# Designing a minibinder for a ficolin-3-like protein

Target, ficolin-3-like from Pomacea canaliculata: MRSLPCLVSGLSAIHELTYYTHWDLRVDIVDGRGERRYAEYGYWFLYGASNNYELLMYSYSGDAGDELGPSNRKEFSTYDRDPTGCVRARHSAWWYPDDCGRAYLNSPSASGNVWGDYSNLQFSEIKVRPDYSTLGLTPPPRRMEPRR

Starting binder, 69 residues: MREISIKNDKNSKSPDTLTFTFEVDAEEAEKVREKFGKIGGSLTADAPKNGIHHIEVRVPKKNLSKLFQ

Here is the predicted structure of the unmutated complex.
Amino acid sequence: MRSLPCLVSGLSAIHELTYYTHWDLRVDIVDGRGERRYAEYGYWFLYGASNNYELLMYSYSGDAGDELGPSNRKEFSTYDRDPTGCVRARHSAWWYPDDCGRAYLNSPSASGNVWGDYSNLQFSEIKVRPDYSTLGLTPPPRRMEPRR
Amino acid sequence: MREISIKNDKNSKSPDTLTFTFEVDAEEAEKVREKFGKIGGSLTADAPKNGIHHIEVRVPKKNLSKLFQ
Repeated sequence: MRSLPCLVSGLSAIHELTYYTHWDLRVDIVDGRGERRYAEYGYWFLYGASNNYELLMYSYSGDAGDELGPSNRKEFSTYDRDPTGCVRARHSAWWYPDDCGRAYLNSPSASGNVWGDYSNLQFSEIKVRPDYSTLGLTPPPRRMEPRR
Repeated sequence: MREISIKNDKNSKSPDTLTFTFEVDAEEAEKVREKFGKIGGSLTADAPKNGIHHIEVRVPKKNLSKLFQ
């Protein structure tokens, strides 16, 4: 079975809504013991379909740990395109590094999401908002940005 | 101001769903409805306030392999 229309629509829609500027990324988690932690990235960018939705992020801060760092510059893996085997192993589409990393927040099981040493998550939220700061980072132009 | 959020909440009334939230302008809202309108979950939209549309798309987690395949 090739890609379903809803899969293309989801990431494609996010890319179309975000490619004109750079964004801030905020991740909030609550672990199985109820402890709240967060990670922020002062630069976030998502490439489009012809780059397999490659993910960029930089400027980590927070108290949850920089567990998305290994996913930096990785393409989105799906059940149809799983070059590392991590989608099959984790049962979740995600931006996997070769060793499947230490963070994925797209598990079909509520307790299957992982962020570093924090597992059995009760809550996770991934948020992107326009960043009007002057961080100055611009992603390498592939075919996604019409101009600056 | 625009915002995109993806939530997973084990303690919600619908723990088997993943919630996408979009706070976008009217043109972006049209894109969200077009691209997410065929998902096997549900899509709701509030009346816009100050030109900002709030759209929620709730996708059953069992459909996640199909959503991101």

The site centers on a target strand running from Q122 to P130, which pairs with the binder's first strand through backbone hydrogen bonds. The binder's first helix lies against a target helix bearing A13, E16 and L17, while its second helix and tail reach target loops around C6, Y79 and P108. Below, residues belong to the binder unless marked as the target's.

All structures and outcomes are computed rather than measured, with each effect drawn from a comparison of predicted interfaces.

## R to F at position 2, I to H at 4, S to R at 65, L to Y at 67

Do these swaps weaken or strengthen the binder's grip? They greatly weaken the predicted grip. Originally I4 rests against target L17 and V128, and L67 against target C6, but the candidate has no reliable placement. Polar histidine may suit that greasy patch poorly, though no swap is tested alone.

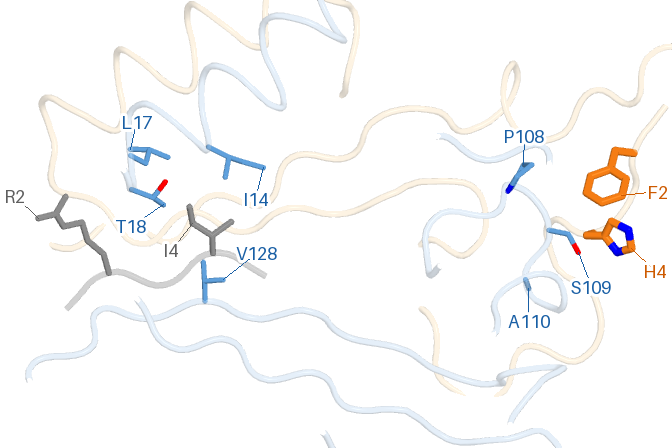
I to H at 4 and R to F at 2, overlaid on the earlier pose near target I14, L17 and V128, with old side chains gray, new ones orange and target residues blue. These views use one predicted model apiece and draw its polar contacts as dashes; only those that persist from model to model count as bonds in the text.

## I to F at position 6, S to G at 65, L to F at 67

Does this candidate lose affinity? Yes, predicted affinity falls. The backbone of I6 pairs with target I126, whereas the new pose is uncertain. A bulky ring might disturb that pairing, or glycine might loosen the second helix.

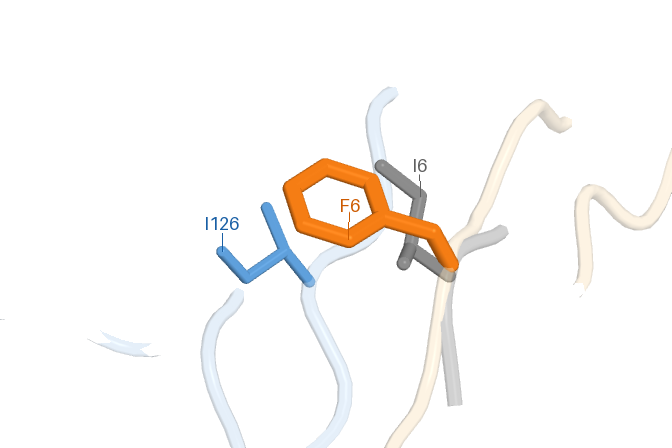
I to F at 6, beside target I126.

## K to T at position 35, K to V at 61, F to Y at 68, Q to D at 69

With only these differences from the running best, would binding stay the same? No, it is predicted to decrease. The pose shifts, and T35 still meets target A13 but lacks lysine's salt bridge to target E16. Positions 61, 68 and 69 let go of target P108, L7, A93 and Y79. A new contact between F20 and target I14 apparently cannot compensate.

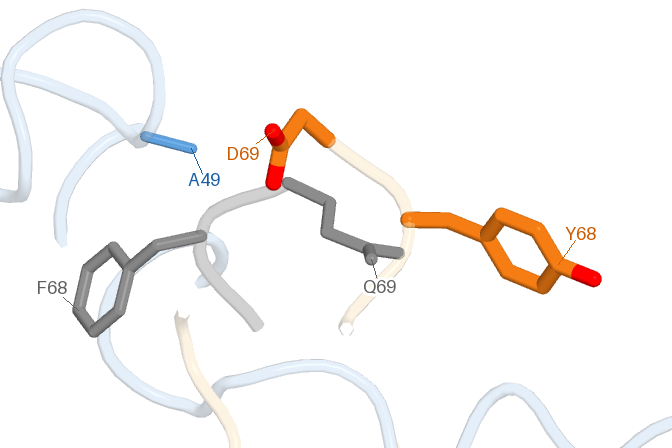
F to Y at 68 and Q to D at 69, with target A49 and the old binder overlaid on the new pose.

## E to L at position 3, I to H at 4, K to R at 35

Would these swaps be an upgrade for binding? No, a large predicted downgrade. No dependable pose emerges. Histidine again replaces I4, but removing the acidic E3 from beside target K127 and R129 could also hurt.

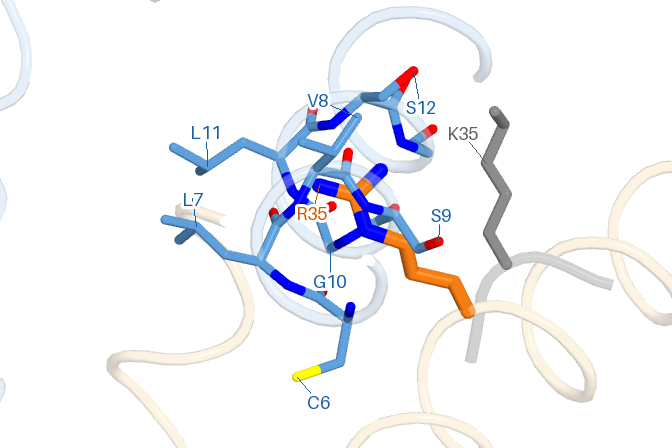
K to R at 35, overlaid on the earlier pose near target C6 through A13.

## I to K at position 6, V to M at 24, L to F at 64, L to F at 67

Does this set give better affinity than the running best has? No, far poorer predicted affinity. L64 and L67 originally touch target P108 and C6, and their replacements cannot be placed with confidence. Added bulk there, or a charge at position 6, may be responsible.

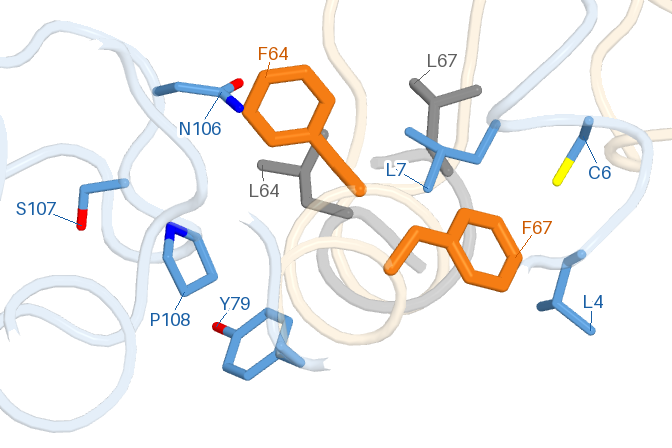
L to F at 64 and 67, overlaid on the earlier pose near target C6, Y79 and P108.

## I to R at position 6

Would skipping this swap mean missing a better binder? No, predicted binding declines sharply. Replacing the residue that pairs with target I126 is enough to leave the whole pose uncertain. Arginine offers the same backbone groups, so its long, charged side chain is the likely problem.

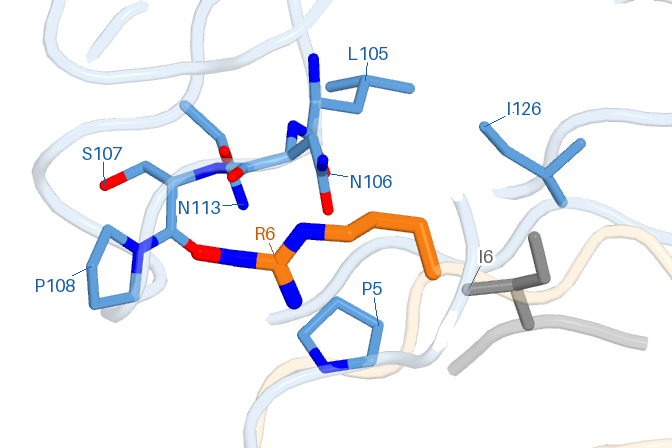
I to R at 6, among target L105, P108, N113 and I126.

## R to K at position 2, E to F at 3, N to P at 8, K to E at 62

Is the grip weaker or stronger with these swaps? It is predicted to be much weaker. N8 shares a backbone hydrogen bond with target S124, while the candidate finds no convincing position. Proline lacks an amide hydrogen and could break the strand pairing, although the other swaps may contribute.

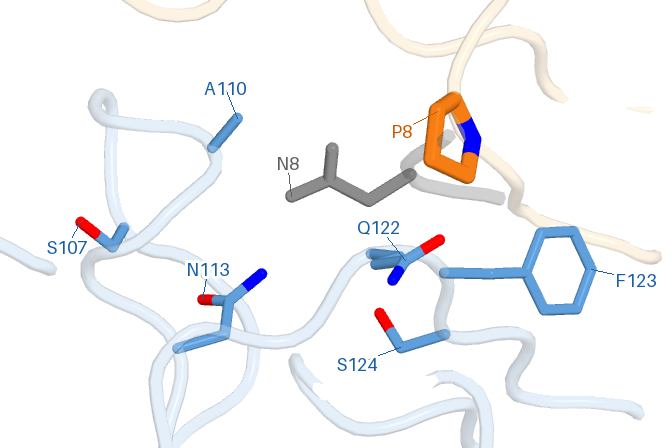
N to P at 8, overlaid on the earlier pose near target Q122, F123 and S124.

## Q to R at position 69

Does this swap cost affinity? No, predicted affinity rises, making this the running best. Glutamine lies against target Y79, whereas arginine forms a salt bridge with target D80. Elsewhere, K10 gains a hydrogen bond to target N120 and L67 a backbone bond to target G10, though F68 leaves target L7. The benefit may come from both the charge pairing and these adjustments.

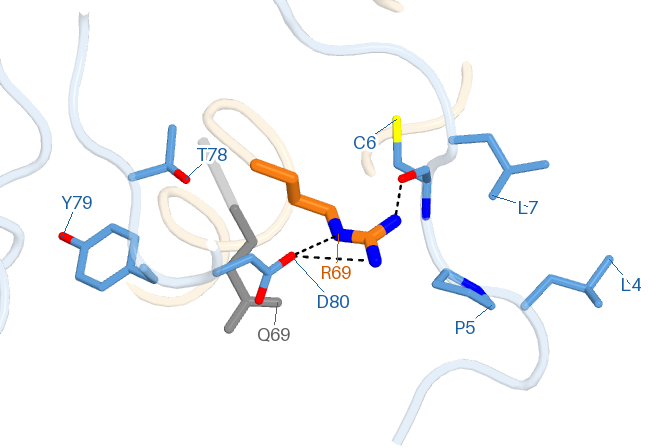
Q to R at 69, near target T78, Y79 and D80.

## R to Y at position 2, A to S at 45, R to Q at 69

If only these residues changed, would binding hold steady? No, it is expected to fall steeply. Position 2 trades a backbone hydrogen bond to target Y132 for packing against target Y20 and W23, and position 45 stays off the interface. Losing the salt bridge to target D80 and L67's bond to target G10 may contribute.

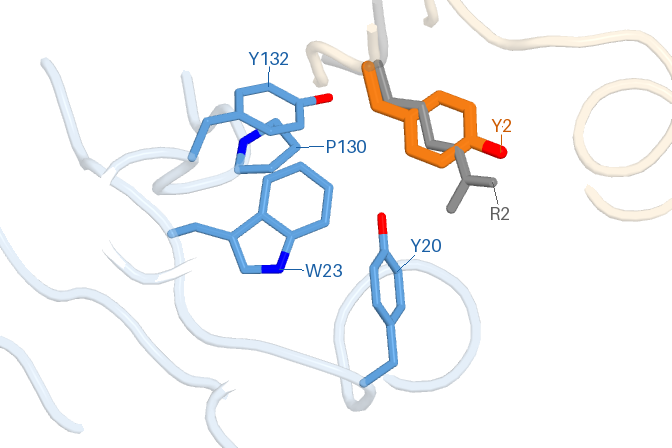
R to Y at 2, with target Y20, W23, P130 and Y132.

## D to E at position 9, F to W at 22, L to I at 64, R to E at 69

Suppose these swaps go in: is that an upgrade? No, modelled binding suffers a major downgrade. The old residues touch target F123, L17, P108 and D80, respectively, and the new arrangement is unresolved. Glutamate at 69 might be repelled by target D80, but its effect is not isolated.

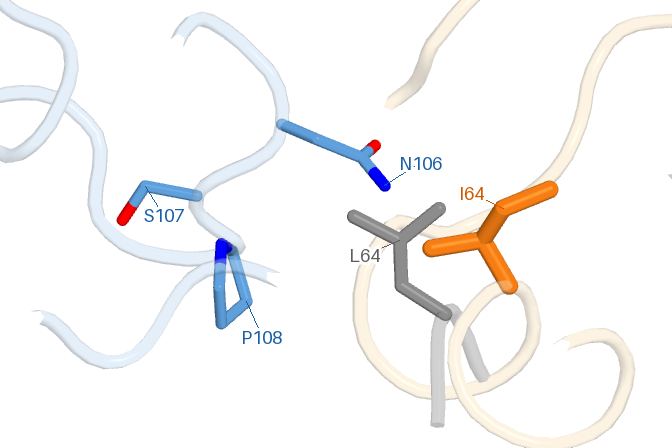
L to I at 64, overlaid on the earlier pose beside target N106, S107 and P108.

## R to H at position 2, D to P at 9, F to A at 36, R to M at 69

Does this candidate beat the running best on affinity? No, its computed affinity is far poorer. It has no trustworthy pose. Proline may distort the strand beside target F123, alanine removes the ring that meets target A13, and methionine cannot form a salt bridge with target D80.

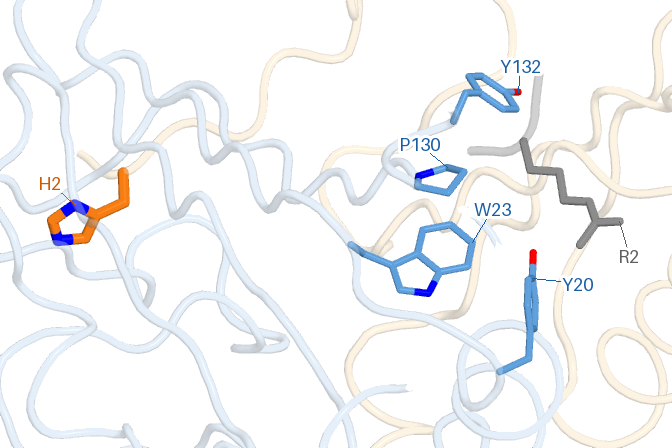
R to H at 2, overlaid on the earlier pose near target Y20, W23 and Y132.

## T to S at position 17, V to A at 24, N to D at 50, R to Q at 69

Would discarding this candidate mean missing a better binder? Yes, it is predicted to bind better and becomes the running best. S17, A24 and D50 make no lasting target contact, and Q69 gives up the salt bridge, only grazing target D80. K35 gains packing against target E16, while I4 and E28 leave target L17. These contacts do not readily explain the gain, but the salt bridge is evidently dispensable here.

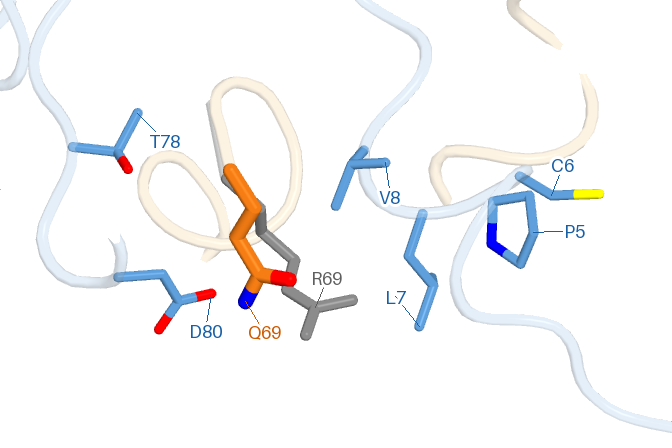
R to Q at 69, near target V8, T78 and D80.

## S to L at position 5, N to L at 8, F to L at 68

Do these leucines loosen or tighten the grip? They loosen the predicted grip greatly. Beforehand, S5 hydrogen-bonds to target E125, N8 pairs with target S124, and F68 nestles against target L11, F76 and N106. Afterward the pose is in doubt, perhaps because leucine supplies neither a polar group nor a broad ring.

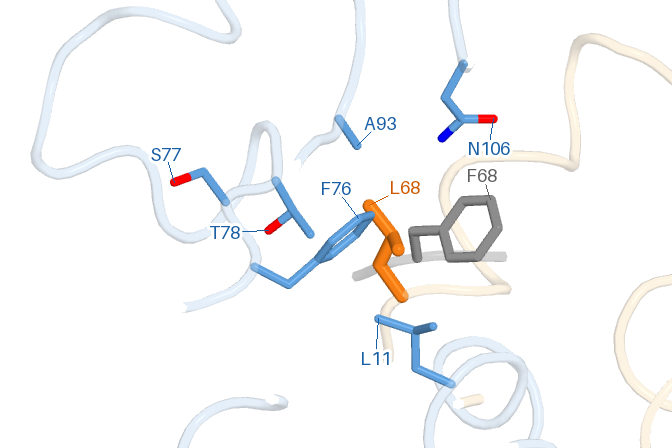
F to L at 68, overlaid on the earlier pose among target L11, F76 and N106.

## R to K at position 2, N to P at 8, K to D at 10, A to V at 24

Is affinity lost with this set? Yes, the predicted loss is large. The binder cannot be placed reliably. Proline again threatens the pairing with target S124, and short, acidic aspartate may not reproduce K10's packing against target A110 and Q122.

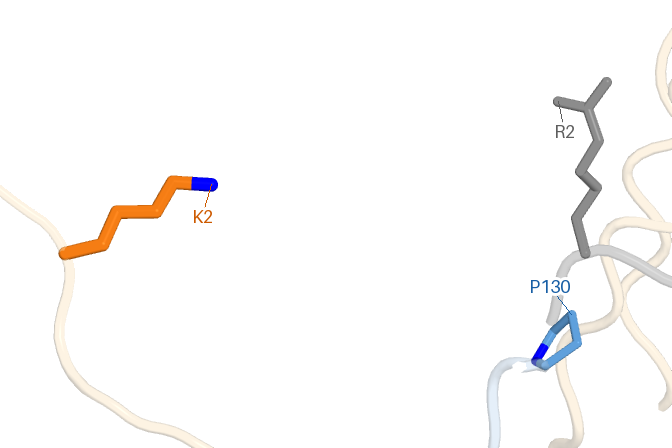
R to K at 2, overlaid on the earlier pose beside target P130.

## I to V at position 6, S to T at 42, A to T at 47, V to Y at 57

Would these differences leave binding unchanged? No, predicted binding increases, and all are carried forward. V6 keeps the backbone bond to target I126, consistent with valine being compact, nonpolar and comfortable in strands. The other swapped positions lie off the interface. I39 gains contact with target S9 while L67 loses its bond to target G10, leaving the source of the gain unclear.

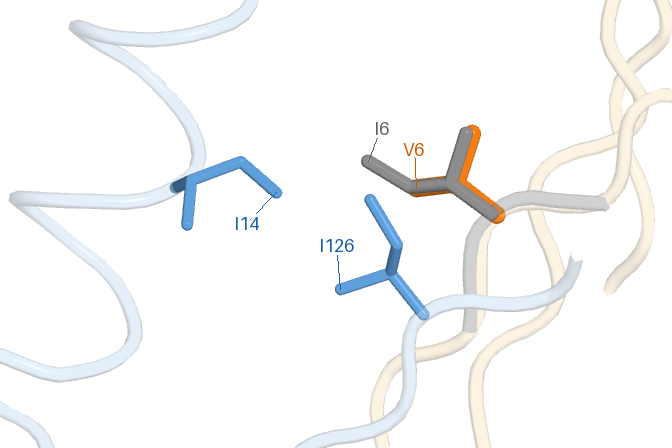
I to V at 6, with target I14 and I126.

## K to R at position 10, K to N at 31, L to F at 67

Would swapping these in upgrade binding? Yes, this is a predicted upgrade and the new running best. R10 keeps lysine's contacts and adds hydrogen bonds to the backbone of target N120 and L121, plausibly through arginine's extra donors. Position 67 moves from target V8 to G10, packing there and forming a backbone bond, while position 31 still only brushes target L17. Either R10 or F67, or both, could account for the gain.

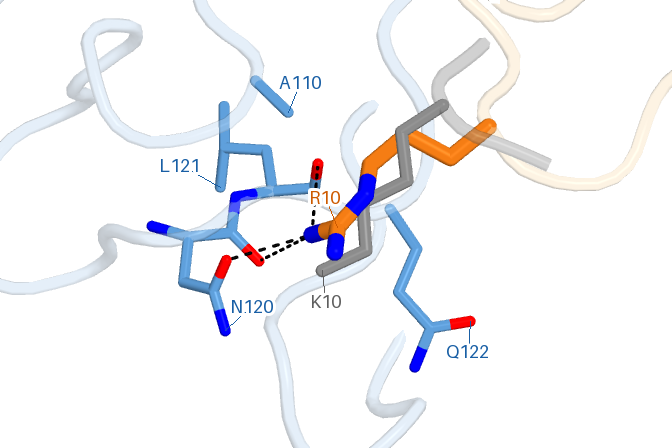
K to R at 10, with target A110, N120, L121 and Q122.

## I to F at position 4, N to S at 31, I to L at 39, F to E at 67

Does this combination offer better affinity than the running best? No, predicted affinity is poorer. F4 keeps its backbone bond and adds packing against target I14, T18, W44 and V128. Position 39 trades target V8 for C6, and position 31 changes little. However, E67 loses hold of target G10 and E3 loses its salt bridge to target R129, which may outweigh the added packing.

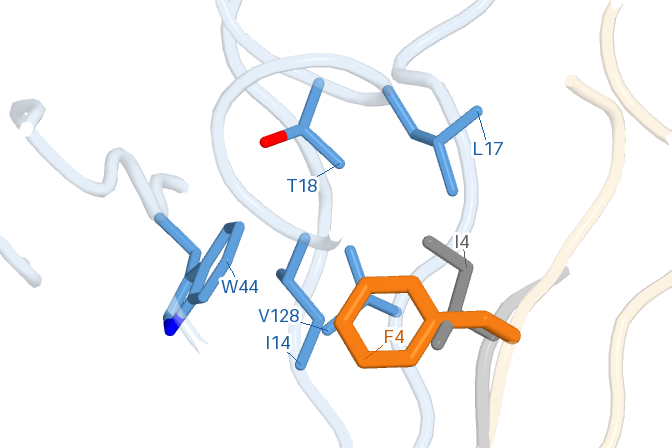
I to F at 4, among target I14, T18, W44 and V128.

## What this target wants from a binder

The best design overall: MREISVKNDRNSKSPDSLTFTFEADAEEAENVREKFGKIGGTLTADTPKDGIHHIEYRVPKKNLSKFFQ

It comes from the candidate that introduces R10, N31 and F67, and it inherits V6, S17, A24, T42, T47, D50 and Y57. Position 69 is back to glutamine. Its interface is confidently modelled, and its predicted binding is far better than the starting binder's.

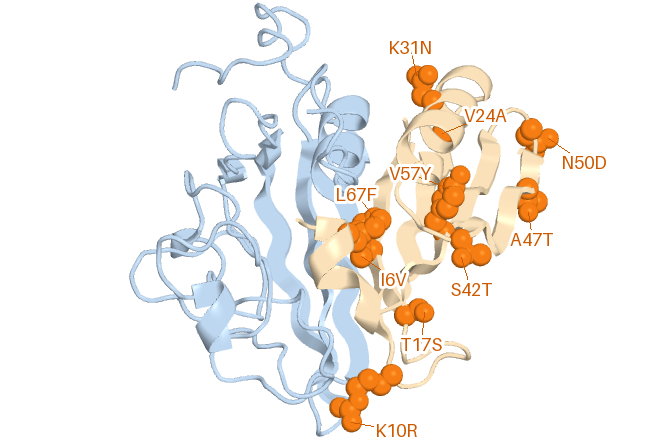
The final complex, with the target pale blue, the binder pale orange and side chains that differ from the start as orange spheres.

The predictions favor an unbroken edge of backbone hydrogen bonds, from binder positions 4, 6, 8 and 10 to target V128, I126, S124 and Q122. Branched, nonpolar residues suit this strand, with isoleucine at 4 and valine or isoleucine at 6. Around them, the best design has an acid at 3 for target R129, a hydroxyl at 5 for target E125, and a long hydrogen-bond donor at 10 for target N120 and L121.

Beyond the strand, the favored contacts are mostly nonpolar. F22 and V32 cover target L17, F36 meets target I14, L64 meets target P108, and the rings at 67 and 68 settle around target G10, L11 and F76. Arginine at 69 helps when tested alone but is not essential.

The clearest thing to avoid is a long, charged residue at 6. The predictions also disfavor candidates with phenylalanine at 6, histidine at 4, proline at 8 or 9, a replacement for F68, or an acid at 10, 67 or 69, though those swaps appear only alongside others.